Engineer: How does a small helical binder grip a site where greasy side chains sit among polar groups and exposed backbone? That is the problem on this patch of strands and loops in photoactive yellow protein (PYP).

The target sequence is: MENAVSDQFDTVSFEDLVLAGGQQPDNFTFGLIGFGSDYIVSRYNAVESIGSGLRAAHVIGKHVFDEVAICMNNFMIAQRFLDESELDEIVPYVLTLRMKPTPVRLRMMKSTRAETQFLLIERKAAT

The starting minibinder, of 63 residues, is: NEWEEEFFELVEEAHEALLKEFEGIIEALEELGLLDEEILERVEQEFDRKMSQIVAAIWEALQ

Predicted complex (target, then binder):
Amino acid sequence: MENAVSDQFDTVSFEDLVLAGGQQPDNFTFGLIGFGSDYIVSRYNAVESIGSGLRAAHVIGKHVFDEVAICMNNFMIAQRFLDESELDEIVPYVLTLRMKPTPVRLRMMKSTRAETQFLLIERKAAT
Amino acid sequence: NEWEEEFFELVEEAHEALLKEFEGIIEALEELGLLDEEILERVEQEFDRKMSQIVAAIWEALQ
Repeated sequence: MENAVSDQFDTVSFEDLVLAGGQQPDNFTFGLIGFGSDYIVSRYNAVESIGSGLRAAHVIGKHVFDEVAICMNNFMIAQRFLDESELDEIVPYVLTLRMKPTPVRLRMMKSTRAETQFLLIERKAAT
Repeated sequence: NEWEEEFFELVEEAHEALLKEFEGIIEALEELGLLDEEILERVEQEFDRKMSQIVAAIWEALQ
């Protein structure tokens, strides 16, 4: 794949993600799911809502891996957040939301500096 | 990267196979008059649960 302009997905810092949730709707070009140490979704941005077809109002307050992103509830994704205190890794994945396979890149981000943990979702652009 | 392409291909093949089975389940529920929005959501959640296991198994097999 050619170098697309994805430096925001690849380069956004954990601190920037935390700050975006505190002040205003984010302007990120990627999907964002934020959840606490209890794994309850507290952040669900517009890009992810559009991509998933799920409204933030129906997702906020639910368990990220038991109720929202069930297809990620395995050793590749969910277990990483349980096992690691610091995490910043991009992996290829396939979402199955609404029974439709969608290839993505997932960025898993966790740090002891804040309680909020993040999943960033980069979908391929439609042609 | 050929292993990523194989991963995606195998996942798509597994997805098609599982979808075929779940479409049969949905048709049966419709014939019984049991399919509503709540039941469909539960079926979709179970589909996702099975796919998460299959994706992880395919990933592991390719390592």

Analyst: Every structure and outcome here is a prediction, not a measurement. Each step makes swaps in the template, the best binder so far, and is judged against it.

Engineer: We begin with E44F+S52W. Binder E44 rests on target M99, while S52 sits against target C71 and hydrogen-bonds through its backbone to N74. Is predicted binding increased, decreased or unchanged?

Analyst: Greatly decreased, so the template stays. No reliable bound arrangement emerges. Tryptophan may be too bulky for the serine's place, but either swap could be responsible.

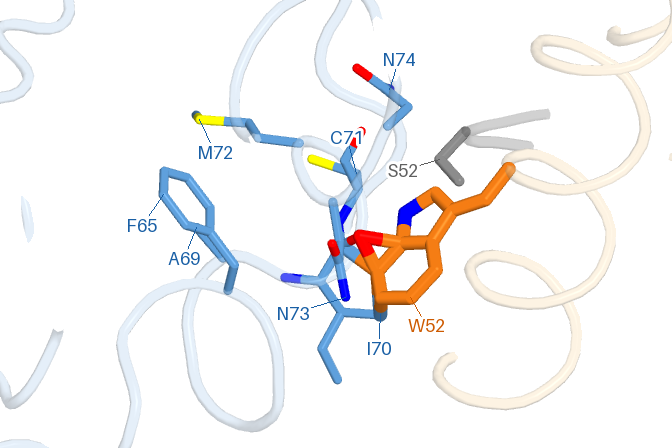
S52W beside target I70, C71, N73 and N74, with the old side chain gray, the new one orange and target residues blue. Only one of the repeated predictions is pictured each time, with dashes for its possible hydrogen bonds; the text follows the consensus of the predictions, so the two can differ.

Engineer: Binder E60 only grazes target F75. Is the E60D variant predicted to bind worse than the template?

Analyst: No, they're comparable, and E60 stays. Aspartate grazes F75 too, so shortening this peripheral acid probably changes little.

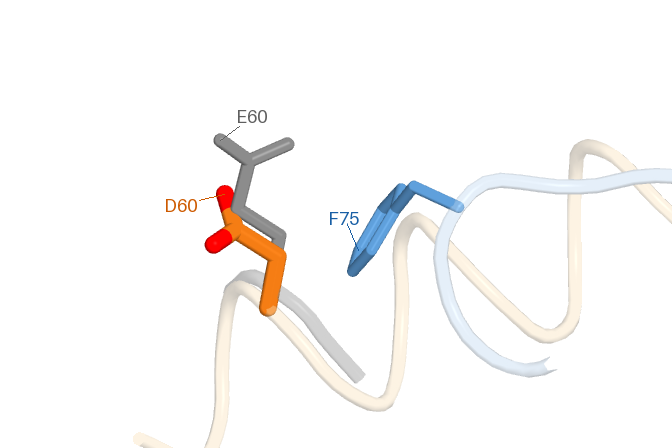
E60D beside target F75.

Engineer: Binder H15 touches target T96, K100 and P101 and hydrogen-bonds to the M99 backbone. For H15Y, which way does predicted binding move, if at all?

Analyst: Downward, so the swap is dropped. Tyrosine keeps the backbone bond and touches M99 and P101, and binder S52 gains a hydrogen bond to target N74. Lost packing against T96 and K100 may outweigh that.

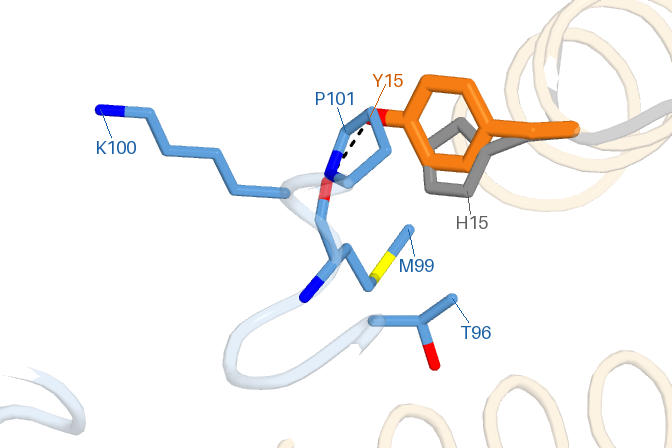
H15Y with target T96, M99, K100 and P101.

Engineer: Binder V11 lies against target V94, and binder F47 against target M99. Should V11Y+F47Y be avoided?

Analyst: Yes, predicted binding drops sharply, and no credible complex forms. A large ring replacing the compact valine might crowd the target strand, though the two swaps can't be separated.

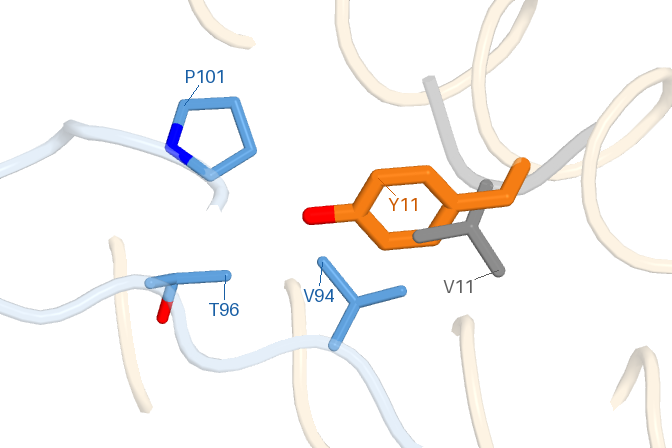
V11Y with target V94, T96 and P101.

Engineer: H15F+F47H replaces the binder histidine that touches target T96, K100 and P101 and bonds to M99, and the phenylalanine resting on M99. How would you classify the effect?

Analyst: Predicted binding increases, and this becomes the template. F15 gives up the hydrogen bond but packs against T96, M99, K100 and P101. H47 still touches M99, and binder F22 joins it. A ring without tyrosine's hydroxyl may fit this loop better, but the credit belongs to the pair.

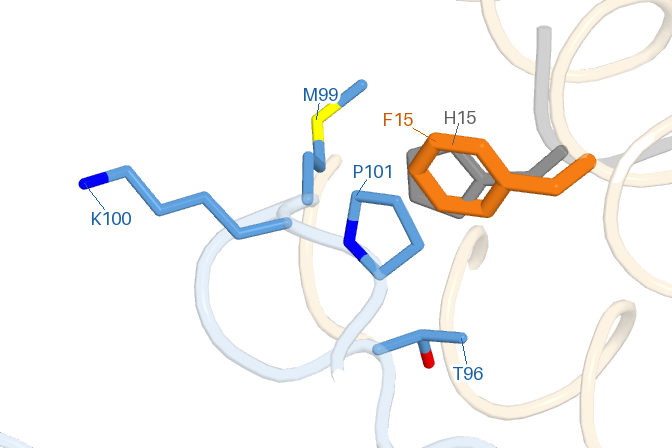
H15F with target T96, M99, K100 and P101.

Engineer: S52R changes the binder serine that contacts target C71 and N74. Is it worse than the new template?

Analyst: Yes, it is predicted to bind far worse and is discarded. The binder has no dependable placement. Since this swap comes alone, it suggests that a long, charged side chain doesn't fit against that loop.

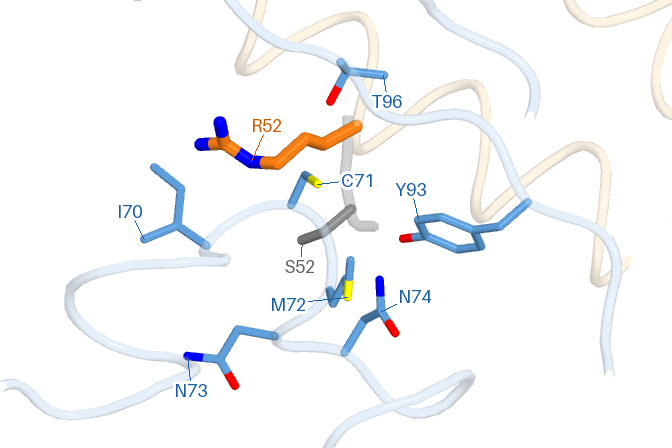
S52R with target C71, N73, N74, Y93 and T96.

Engineer: Binder E4 touches target P92, and F15 covers target T96, M99, K100 and P101. What is the direction of any change with E4I+F15I?

Analyst: Steeply downward for predicted binding, so neither is kept. I4 has no lasting contact, and I15 reaches only target V94 and P101. Binder W3 and F7 leave P92, and F8 leaves target P103. New contacts with target R98 and N73 apparently can't offset the first helix's lost packing.

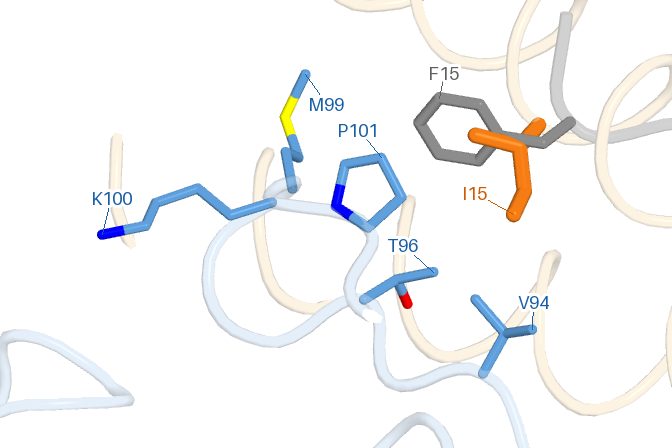
F15I with target V94, T96, M99, K100 and P101.

Engineer: S52Q puts glutamine in place of the binder serine beside target C71 and N74. Should it be avoided?

Analyst: Yes, modelled binding falls a long way. Glutamine touches C71 and bonds to its backbone, and binder D48 gains contacts along target T96 to R98, but binder F15 loses T96 and M99. The longer side chain probably shifts how the whole binder sits.

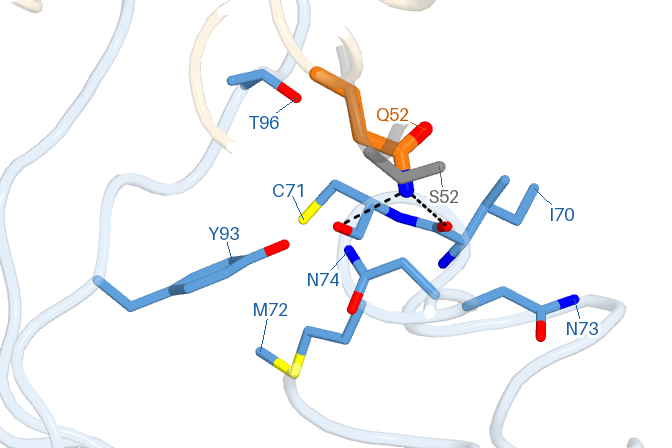
S52Q with target C71, N73, N74, Y93 and T96.

Engineer: In the template, F7 leans on target P92, and S52 still meets target C71 and N74. Does F7I+S52L increase binding, decrease it or leave it unchanged?

Analyst: The prediction is a large decrease, with no trustworthy bound structure, so the template stands. F7I may contribute, but larger residues of very different chemistry have fared badly at binder position 52, which points to size.

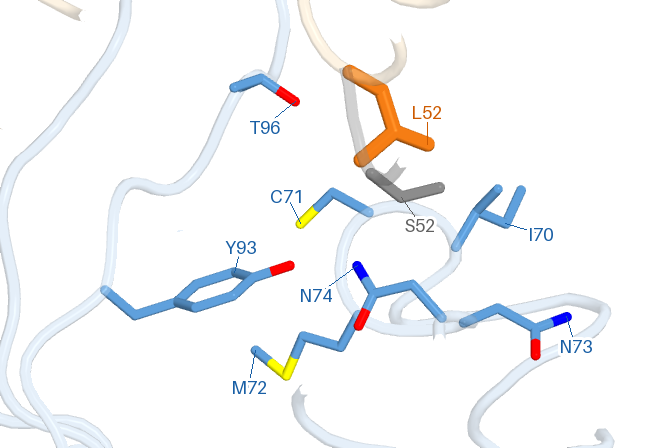
S52L with target C71, N73, N74, Y93 and T96.

Engineer: Binder Q45 lies against target I70. Is Q45Y worse at binding?

Analyst: No, the predictions are comparable, and Q45 stays. Tyrosine also touches I70, while binder R49 leaves it and binder E60 settles against target F75. These changes may roughly cancel.

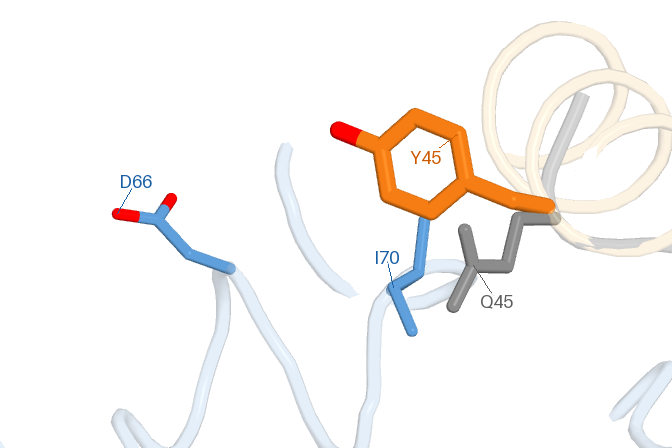
Q45Y with target D66 and I70.

Engineer: Binder E44 and H47 both touch target M99. Which way, if any, does E44M+H47L move binding?

Analyst: Downward in the prediction, so both are dropped. M44 holds M99, but L47 finds no stable partner. Binder F7 moves from target P92 to V94, and F8 loses target P92 and Y93, although S52 gains a bond to the target's N73 backbone. A ring at position 47 may reach M99 better than leucine does.

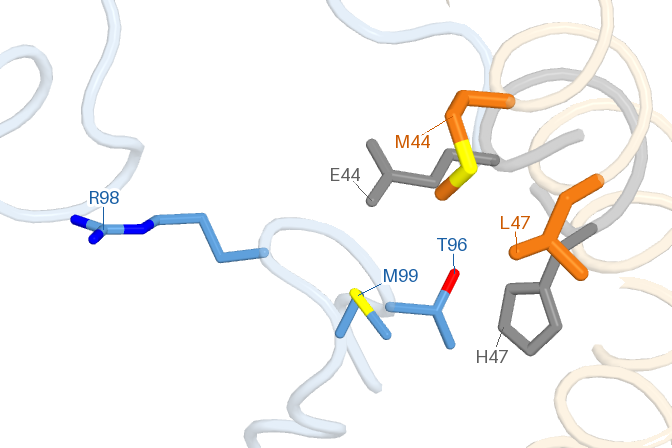
E44M+H47L with target T96, R98 and M99.

Engineer: Binder E4 contacts target P92, and Q45 contacts target I70. Should E4L+Q45E be avoided?

Analyst: Yes, computed binding drops heavily. Both new residues keep those partners, yet binder W3 and F7 come off P92. That loss, or the relocated negative charge, could be the cause.

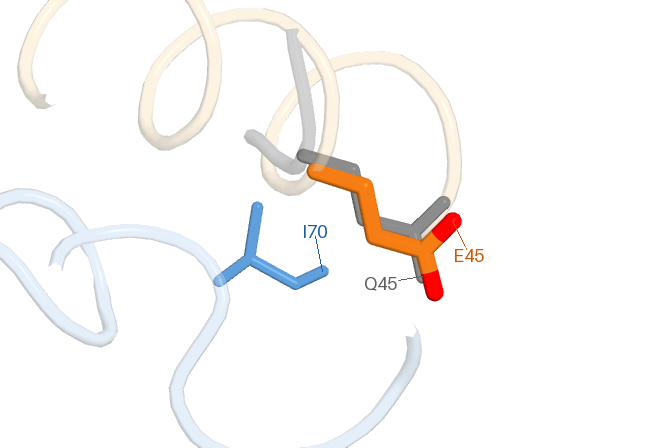
Q45E beside target I70.

Engineer: Binder A57 has no consistent contact with the target. How do you classify the effect of A57E?

Analyst: Predicted binding is greatly increased, and E57 enters the template. It only brushes target F75. Binder E60 now packs against F75, while F8 loses target Y93 and F22 loses target M99. These contacts don't explain so large a gain.

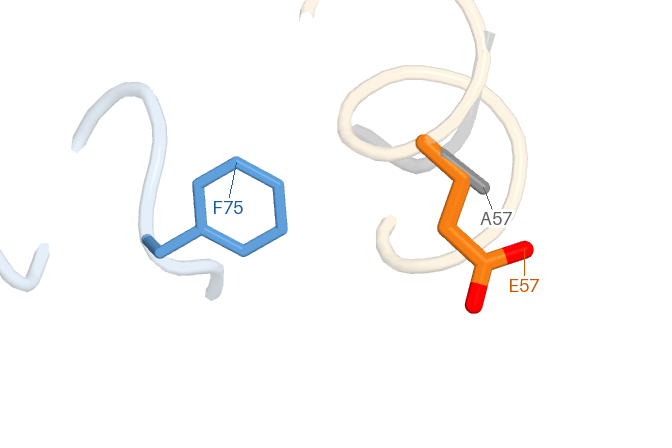
A57E beside target F75.

Engineer: Binder E4 touches target P92, and F7 now touches both P92 and Y93. Is E4N+F7L worse than this template?

Analyst: Yes, far worse in predicted binding, so it is set aside. N4 keeps P92, but L7 shifts to target Y93 and V94. Binder W3 and F8 leave P92, with W3 moving to target P103, V104 and R105, and F15 loses target K100. The first helix seems to slip, though either swap might drive that.

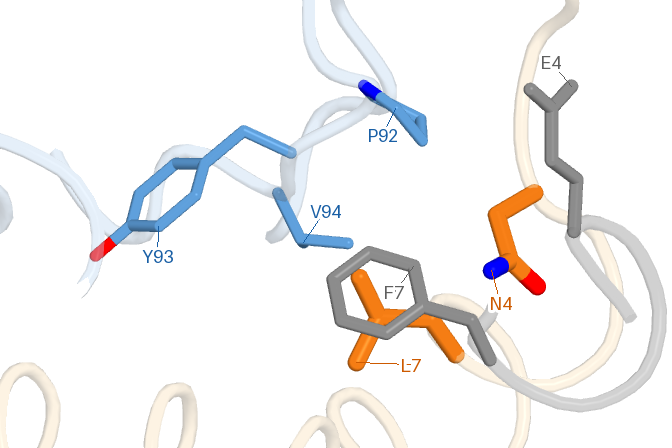
E4N+F7L with target P92, Y93 and V94.

Engineer: Binder E12 has no lasting target contact, and V55 rests on target Y93. For E12M+V55T, what is the direction of any change?

Analyst: Upward: predicted binding improves, and both swaps join the template. M12 reaches target P101, and T55 keeps Y93. Binder F7 gains target M76, F8 regains Y93, and S52 bonds to the target's C71 backbone. Methionine plausibly extends the nonpolar patch while threonine preserves valine's shape, but neither is tested alone.

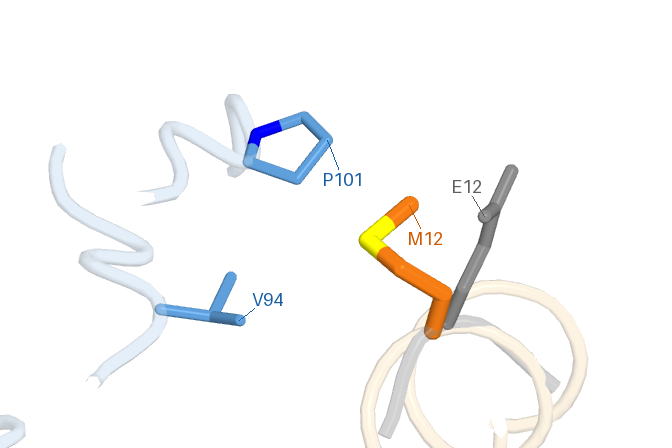
E12M with target V94 and P101.

Engineer: Binder T55 sits against target Y93. Should T55F be avoided?

Analyst: Yes, expected binding drops steeply. Phenylalanine touches target Y93, V94 and T96, but binder F7 loses target P92 and Y93, and S52 loses its bond to the C71 backbone. The ring probably wins its contacts by displacing its neighbours.

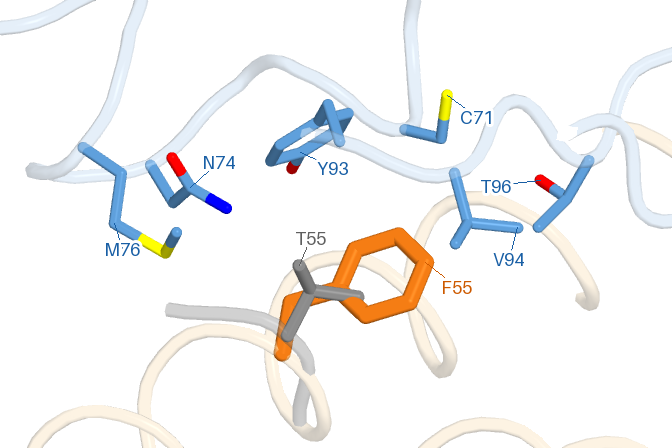
T55F with target C71, Y93, V94 and T96.

Engineer: Which design comes out best overall?

Analyst: The one carrying E12M+H15F+F47H+V55T+A57E. It is predicted to bind far better than the start, and its interface is modelled with confidence.

Its sequence is: NEWEEEFFELVMEAFEALLKEFEGIIEALEELGLLDEEILERVEQEHDRKMSQITAEIWEALQ

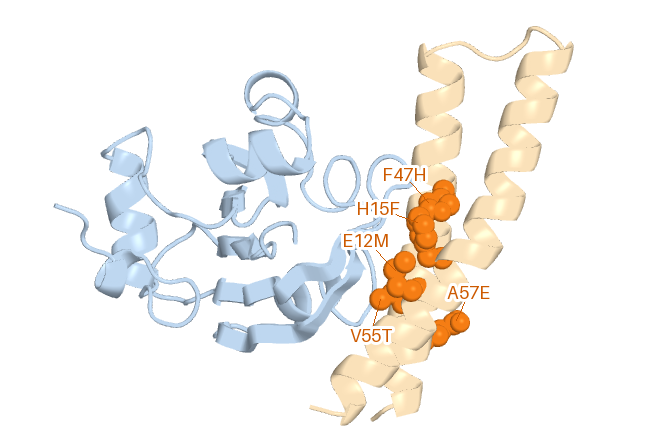
The whole final complex, with the target pale blue, the binder pale orange and the side chains changed by E12M+H15F+F47H+V55T+A57E as orange spheres.

Engineer: So what does this target want from a binder?

Analyst: On the first helix, the predictions favor a broad nonpolar face. Binder W3, F7, F8 and V11, along with E4, cover the target strand from P92 to V94. Binder M12 and F15 meet target P101, with phenylalanine the best-supported choice at 15. Target M99 is surrounded by binder F15, L19, F22 and I26, together with E44 and H47 from the second helix.

On that second helix, they favor small residues in the middle: serine at 52, hydrogen-bonding to target C71, N73 and N74, and threonine or valine at 55 against target Y93. Binder D48 bonds to target T96, while A56, W59 and E60 cover target F75. Glutamate at 57 is strongly favored for unclear reasons, and Q45Y and E60D are tolerated.

They disfavor bulk at binder positions 52 and 55, tyrosine at 15, and changes that pull the binder's aromatic rings off target P92. Replacing binder E4, F7, V11 or E44 also looks risky, though that evidence comes only from paired swaps.